# Recognizing the helical face of a phage tail tube assembly chaperone

A largely helical protein surface poses a mixed chemical problem: a binder must cover exposed hydrocarbon while satisfying the polar and charged groups beside it. The target here is a phage tail tube assembly chaperone from Lactobacillaceae, or possibly one domain of it, and the binder is a 66-residue miniprotein.

Target sequence: MADIKYKIDGVMTKLATFKQSFRNQKKAFAYQASIADLESTMDELSDKEQILMYSSVGDKQIDFLADILKLDDDQKDKLEDLSFEEISEHVNYIVERIMGKTDKEIKEDAEKAEQEESGLTEQ

Starting binder: SEEAKEELEELIRRKNSQAKEVSDEFKEKAESGDLSIDDSLAYNRFLREFFKSFAQMLSFFRKLSQ

Structure prediction before any mutation:
């Protein structure tokens, strides 16, 4: 299986390597299942409790990234300095690659989405 | 205004209900061992849009509450 190389700026100084392995796919499934467990209770929560649940989501996302990219404790601390949106985008990319999407396919999907948003007649 | 806050709160509740439905379906497949790669990719796409939208709504709610 081909190795995938990835680096999170501000967190790591070297590229990490991970595989599109069944082991990593199971980890991605487990991560997604843990998010689904949290989301299943969302409609019962107050607005304040929903904000606290985002902290729990962020913790699970950081744990997943650290497991796949083999981050040490110092690198995990640096992840916590990123925004929720930044962490979520890294997770999204890693899951796509583990599930078999290539960088070319991800780029093509992003360009297609961008063209669809800007495919309207000019104003 | 009070009306804008109430509308945002209702929107948040609708988003949460939608997220619950999608996540319950994903959980059922996970528990029965029926998850596919396509299921994972679809849920990943859902989560990306949900987290993006929800974070924006919470930010806007905080501004209205100031």
């Amino acid at each position: 299986m081909a190795d995938i190389k990835y680096k999170i700026d501000g967190v790591m100084t070297k590229l990490a390597t991970f595989k599109q392995s069944f082991r990593n796919q199971k980890k991605a499934f487990a991560y997604q299942a843990s998010i689904a467990d949290l989301e299943s209770t969302m409609d019962e929560l107050s607005d304040k409790e929903q904000i606290l649940m985002y902290s729990s989501v962020g913790d699970k996302q950081i744990d997943f990234l650290a497991d796949i990219l083999k981050l040490d404790d110092d690198q995990k601390d640096k992840l916590e300095d990123l925004s929720f949106e930044e962490i979520s985008e890294h997770v999204n990319y890693i899951v796509e690659r583990i599930m078999g999407k290539t960088d070319k396919e991800i780029k093509e999907d992003a360009e297609k989405a961008e063209q669809e948003e800007s495919g309207l007649t000019e104003q | 205004s009070e009306e804008a806050k109430e509308e945002l709160e209702e929107l948040i509740r609708r988003k949460n209900s939608q997220a619950k439905e999608v996540s319950d379906e994903f959980k059922e497949k996970a528990e029965s061992g029926d998850l596919s790669i396509d299921d994972s990719l679809a849920y990943n796409r859902f989560l990306r849009e949900f987290f993006k939208s929800f974070a924006q709504m919470l930010s806007f709610f905080r501004k209205l509450s100031q």

All structures are models, and every verdict on binding is a prediction drawn from the modeled interface, not a measurement. Each design is built on the running best and compared with it. Mutated residues belong to the binder; the residues they contact belong to the target.

## Serine 23 to leucine, serine 40 to isoleucine, phenylalanine 51 to asparagine

Ser23, in the binder's first helix, touches Ala36. In the second helix, Ser40 hydrogen-bonds to Gln32 and meets Phe29 and Met99, while Phe51 lies against Tyr54, Val57 and Phe84. Predicted affinity decreases sharply. No reliable pose emerges, but losing both a hydroxyl and an aromatic anchor is a plausible cause.

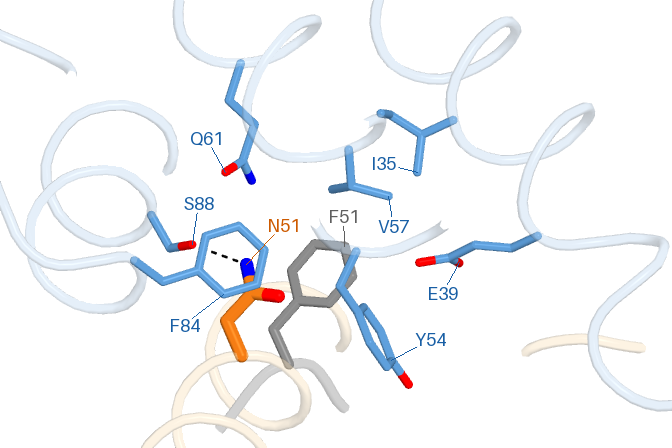
Phenylalanine 51 to asparagine near target Tyr54, Val57 and Phe84, with the old side chain gray, the new orange and the target blue. The close-ups each come from a single predicted structure, whose polar contacts are dashed; a bond that most other predictions lack is treated as absent in the text.

## Lysine 5 to leucine, glutamine 18 to glutamate, alanine 30 to valine

Of these first-helix residues, only Ala30 grazes the target, at Ala33. The mutations are predicted to be tolerated but are not kept. None of the replacements makes a lasting contact, which probably explains the indifference.

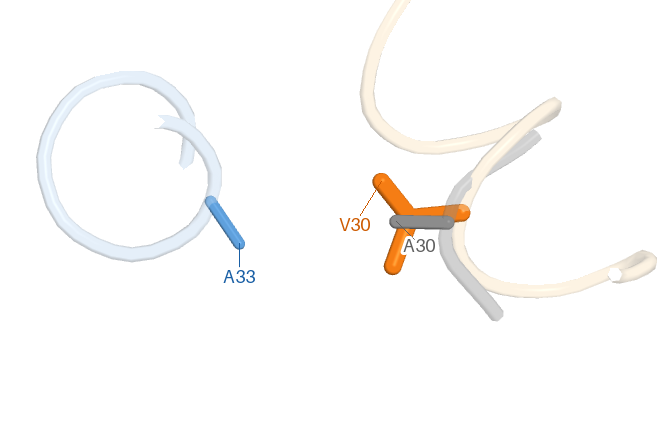
Alanine 30 to valine beside target Ala33.

## Phenylalanine 51 to tryptophan, leucine 58 to tyrosine

Phe51 occupies its hydrophobic patch, and Leu58, farther along the helix, touches Ile51. Computed binding hardly moves, so the starting design stays. Trp51 gives up Tyr54, reaches Ile35, Gln61 and Ser88, and hydrogen-bonds to Glu39; Tyr58 still meets Ile51. The added contacts bring no evident net gain.

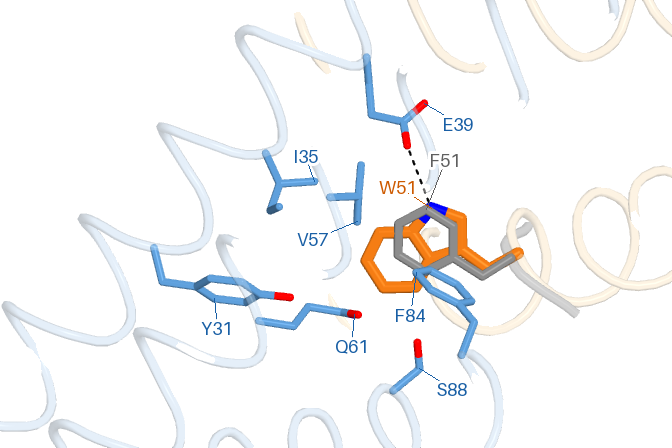
Phenylalanine 51 to tryptophan among target Ile35, Glu39, Val57 and Phe84.

## Lysine 27 to tyrosine, glutamine 56 to lysine, leucine 58 to tyrosine

Lys27 rests on Ala36 and forms a salt bridge with Asp37, Gln56 has no regular partner, and Leu58 touches Ile51. Predicted affinity is essentially unchanged, and nothing is retained. Tyr27 covers Ala33, Ala36 and Asp37, perhaps repaying the lost salt bridge with packing. Lys56 and Tyr58 find no new partners.

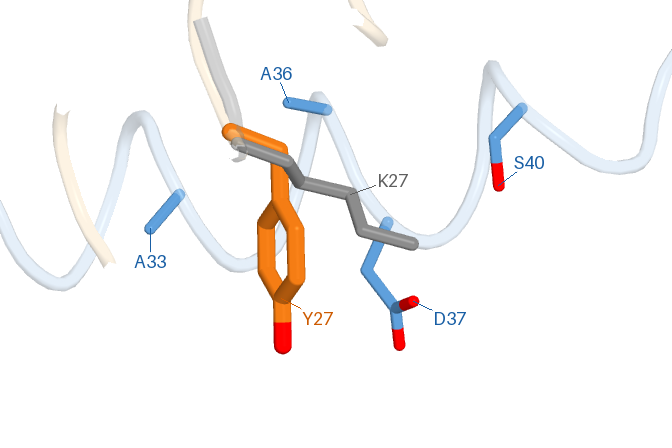
Lysine 27 to tyrosine over target Ala33, Ala36 and Asp37.

## Serine 23 to lysine, phenylalanine 51 to threonine, phenylalanine 61 to asparagine

Ser23 faces Ala36, Phe51 sits against Tyr54, Val57 and Phe84, and Phe61 brushes Asp47. The combination is predicted to be severely damaging, and the models yield no trustworthy complex. A small polar residue at 51 is again suspect, although position 23 has also grown both times.

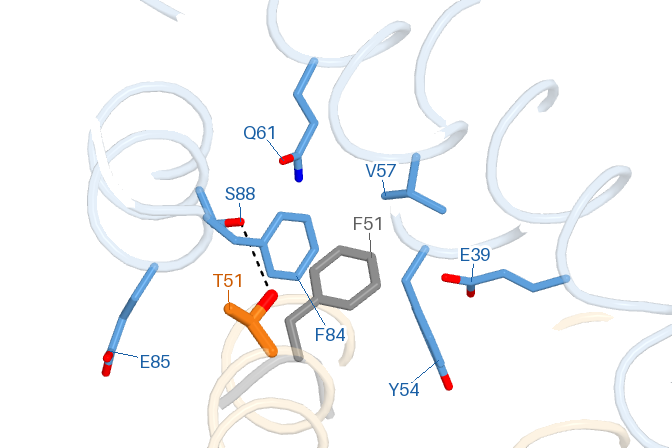
Phenylalanine 51 to threonine near target Tyr54, Val57 and Phe84.

## Serine 23 to tryptophan, leucine 47 to phenylalanine

Ser23 and Leu47 contact neighboring target residues, Ala36 and Ile35. Computed binding goes down steeply. Trp23 extends to Glu39 and the target's Ser40, which loses its hydrogen bond to binder Asp24, and Phe47 reaches Val57 and Gln61. The contacts alone do not explain the fall; the larger rings may crowd the interface.

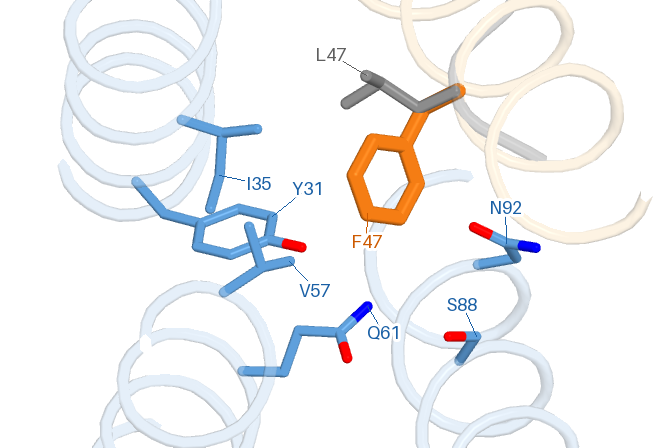
Leucine 47 to phenylalanine near target Ile35, Val57 and Gln61.

## Phenylalanine 51 to tryptophan, phenylalanine 61 to arginine

Phe51 leans on Tyr54, Val57 and Phe84, whereas Phe61 only skims Asp47. This pair is predicted to improve binding and becomes the running best. Trp51 keeps those partners and offers its indole NH to Glu39, and Arg61 forms a salt bridge with Asp47. Since tryptophan brought no gain alongside Tyr58, the new charge pair may matter, though neither mutation is tested alone.

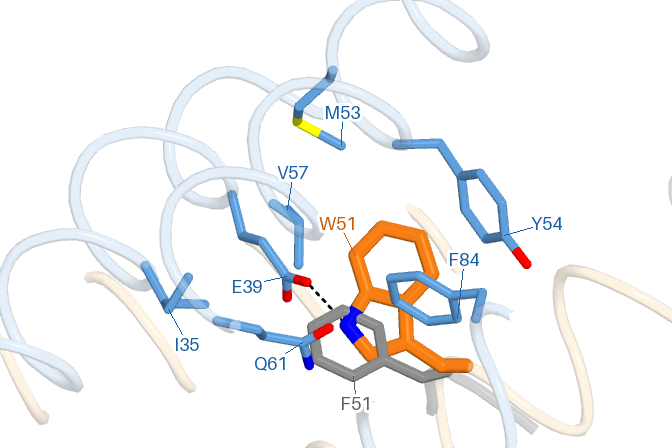
Phenylalanine 51 to tryptophan beside target Glu39, Tyr54, Val57 and Phe84.

## Leucine 41 to threonine, asparagine 44 to proline, arginine 61 to valine

Leu41 meets Glu96, Met99 and Lys101; Asn44 touches Val95 and hydrogen-bonds to the Asn92 backbone; Arg61 pairs with Asp47. A large decrease in predicted affinity follows, with no dependable pose. Proline probably distorts the second helix, and valine cannot sustain the salt bridge.

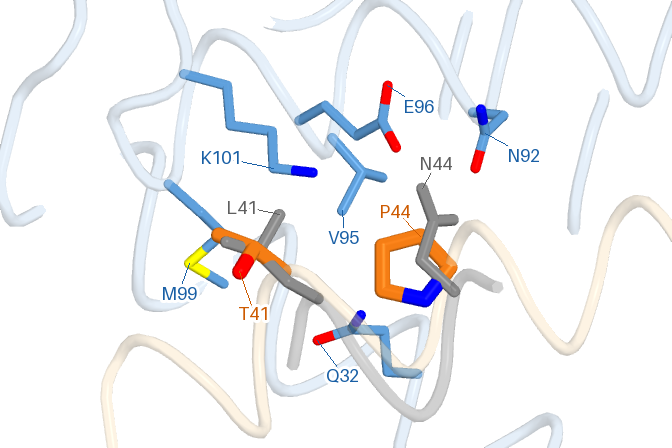
Asparagine 44 to proline and leucine 41 to threonine near target Asn92, Val95, Glu96 and Met99.

## Lysine 27 to tyrosine, phenylalanine 54 to methionine, leucine 58 to tyrosine

Lys27 pairs with Asp37, Phe54 contacts Met42 and Tyr54, and Leu58 now lacks a steady partner. The set is predicted to be advantageous and is carried forward. Tyr27 again covers Ala33, Ala36 and Asp37. Met54 scarcely reaches the target's Tyr54, but Tyr58 now lies against that ring and hydrogen-bonds to Gln50. Both tyrosines appeared earlier without net benefit, so the flexible methionine or the new background may let Tyr58 settle.

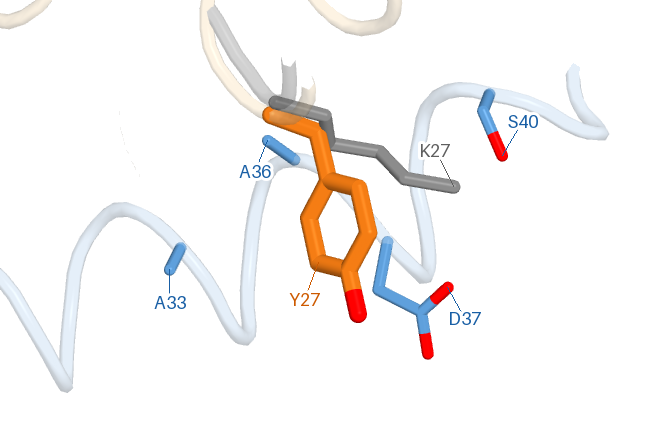
Lysine 27 to tyrosine alongside target Ala33, Ala36 and Asp37.

## Leucine 41 to isoleucine, tyrosine 43 to lysine, arginine 48 to histidine

Leu41 adjoins Glu96 and Met99, Tyr43 covers Gln32 and Ala36, and Arg48 forms a salt bridge with Glu89. These mutations are predicted to impair binding greatly, leaving the pose uncertain. Lysine lacks a flat packing face, and the short, mostly neutral histidine is likely a poor substitute for arginine.

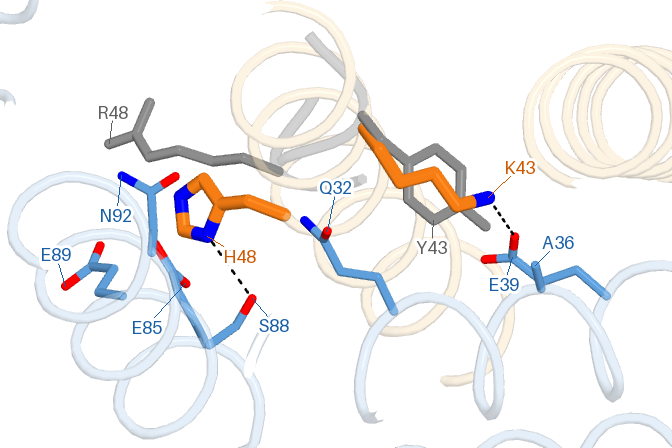
Arginine 48 to histidine and tyrosine 43 to lysine near target Gln32, Ala36 and Glu89.

## Asparagine 16 to proline, arginine 48 to glycine, tryptophan 51 to phenylalanine

Asn16 touches Met42 and Asp43, Arg48 pairs with Glu89, and Trp51 spans the hydrophobic patch while bonding to Glu39. Computed binding goes far down. Pro16 retains only Met42, Gly48 loses contact, and Phe51 keeps just Val57 and Phe84. Proline and glycine probably weaken both helices as well.

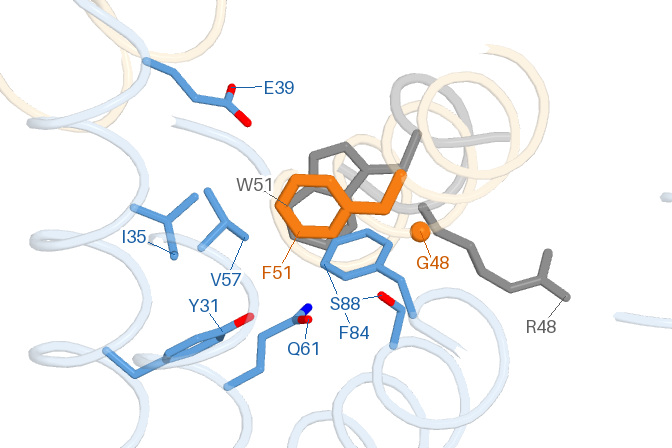
Tryptophan 51 to phenylalanine and arginine 48 to glycine, with target Glu39, Val57 and Phe84.

## Glutamine 18 to glutamate, phenylalanine 50 to histidine, methionine 57 to leucine

Gln18 and Met57 have no consistent partners, and Phe50 lightly touches Glu39 and Tyr54. Predicted affinity increases, making this the running best. His50 is just as peripheral, and Glu18 and Leu57 remain uninvolved. Binder Arg61 adds packing against Asp47, but other contacts lapse, leaving the gain largely unexplained.

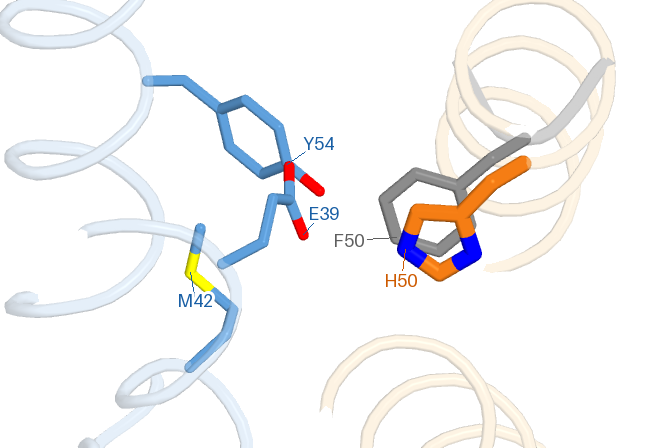
Phenylalanine 50 to histidine near target Glu39, Met42 and Tyr54.

## Asparagine 16 to leucine, leucine 47 to isoleucine, methionine 54 to valine

Asn16 sits by Met42 and Asp43, Leu47 rests on Ile35, and Met54 grazes Tyr54. The design is predicted to bind about as well and is set aside. Leu16 adds Gln50, Ile47 adds Glu39, and Val54 engages Tyr54. Binder Tyr27 and Tyr43 lose some packing, possibly cancelling these gains.

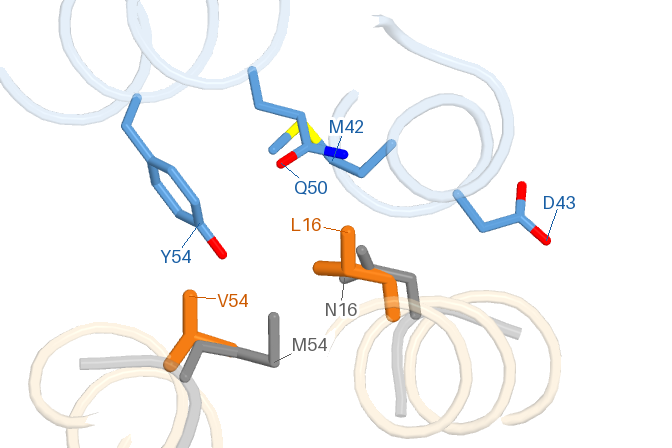
Asparagine 16 to leucine and methionine 54 to valine, with target Met42, Asp43, Gln50 and Tyr54.

## Asparagine 16 to glutamine, lysine 29 to leucine

Asn16 borders Met42 and Asp43, while Lys29 stays clear of the target. Both mutations together are predicted to be tolerated, and the running best stands. The longer Gln16 hydrogen-bonds to Gln50, and Leu29 finds no partner. A hydrogen bond that merely replaces one to water may be worth little.

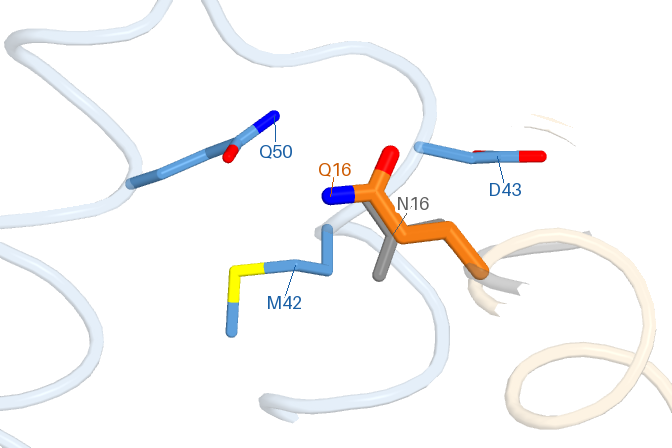
Asparagine 16 to glutamine near target Met42, Asp43 and Gln50.

## Asparagine 16 to aspartate, tyrosine 27 to histidine, isoleucine 37 to leucine

Asn16 meets Met42 and Asp43, Tyr27 covers Ala33, Ala36 and Asp37, and Ile37 touches Met99. Computed binding goes down. Asp16 bonds to Gln50 but leaves Met42, and His27 trades its packing for a hydrogen bond to Asp37. These losses, and a carboxylate beside Asp43, may outweigh the new reach of Leu37 to Gln25 and Phe29.

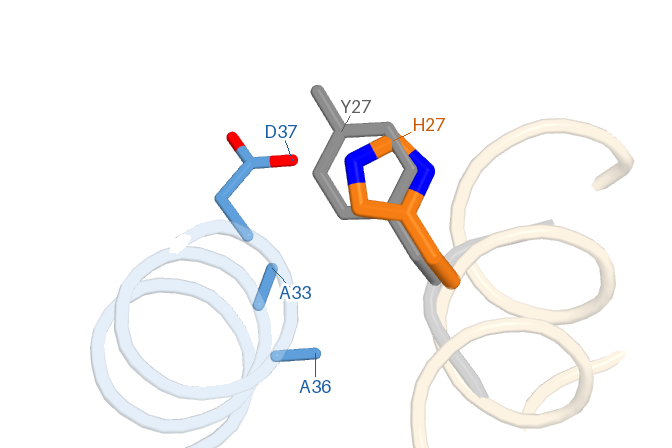
Tyrosine 27 to histidine by target Ala33, Ala36 and Asp37.

## Asparagine 16 to glutamate, serine 40 to valine

Asn16 lies against Met42 and Asp43, and the Ser40 hydroxyl bonds to Gln32. The pair is predicted to be highly damaging. Glu16 brings negative charge close to Glu39, Val40 keeps only the backbone hydrogen bond to Gln32, and binder Tyr58 loses its bond to Gln50. Repulsion and unsatisfied polar groups may both contribute.

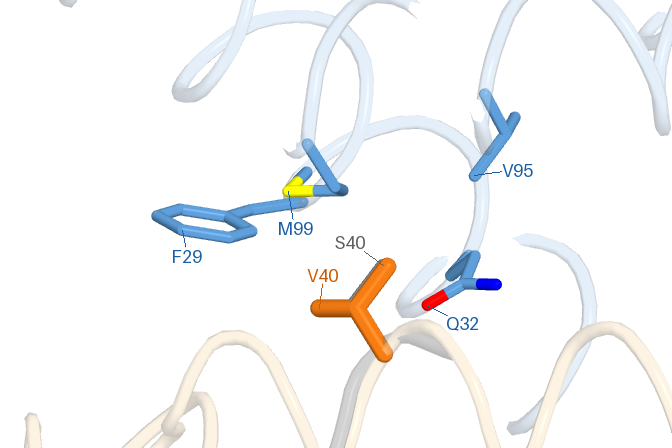
Serine 40 to valine among target Phe29, Gln32 and Met99.

## Phenylalanine 26 to leucine, isoleucine 37 to alanine, leucine 41 to serine

Phe26 touches Gln32, Ile37 and Leu41 share Met99, and Leu41 also meets Glu96. Predicted affinity decreases substantially. Leu26 and Ala37 keep their partners with smaller side chains, while Ser41 leaves Met99 and hydrogen-bonds to Glu96. Binder Glu49 also approaches the like-charged Glu117. Thinner hydrophobic cover is a likely cause.

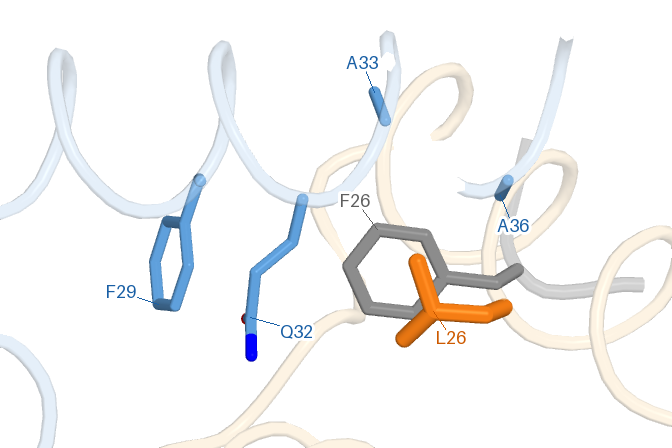
Phenylalanine 26 to leucine near target Phe29, Gln32 and Ala33.

## What this target asks of a binder

The best design overall comes from the set that introduces His50. It carries Glu18, Tyr27, His50, Trp51, Met54, Leu57, Tyr58 and Arg61, and its predicted binding is far better than the start's, with a confidently modeled interface.

Final binder: SEEAKEELEELIRRKNSEAKEVSDEFYEKAESGDLSIDDSLAYNRFLREHWKSMAQLYSFRRKLSQ

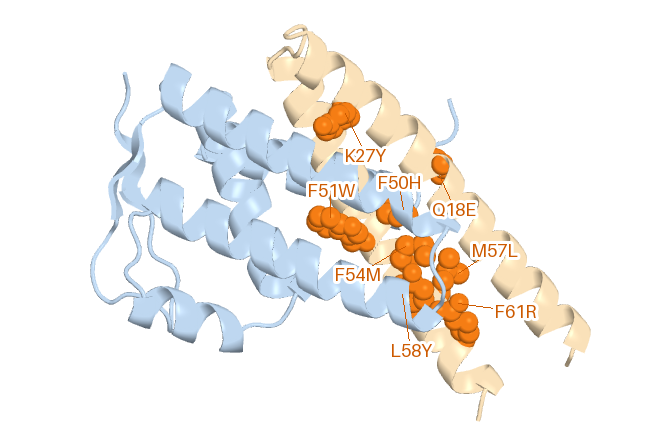
The final complex, with the target pale blue, the binder pale orange and side chains that differ from the start as orange spheres.

Because the mutations come in groups, each preference is an inference. The predictions favor a large aromatic at binder position 51, with tryptophan both covering the target's Ile35, Tyr54, Val57 and Phe84 and bonding to Glu39. They favor Tyr58 toward the target's Gln50 and Tyr54, a positive charge at 61 opposite Asp47, and broad rings at 27 and 43 over Ala36.

Around the target's Gln32, Asn92 and Met99, they favor keeping the binder's polar Ser40 and Asn44 and hydrophobic Ile37 and Leu41. Position 23 is best left small and 47 aliphatic. Both replacements of Arg48 accompany large predicted losses, although it makes no steady contact in the final model. Position 16 accepts a neutral amide or leucine. The features to avoid are an acid at 16, a small polar residue at 51, a branched hydrocarbon at 40, and proline or glycine within the helices.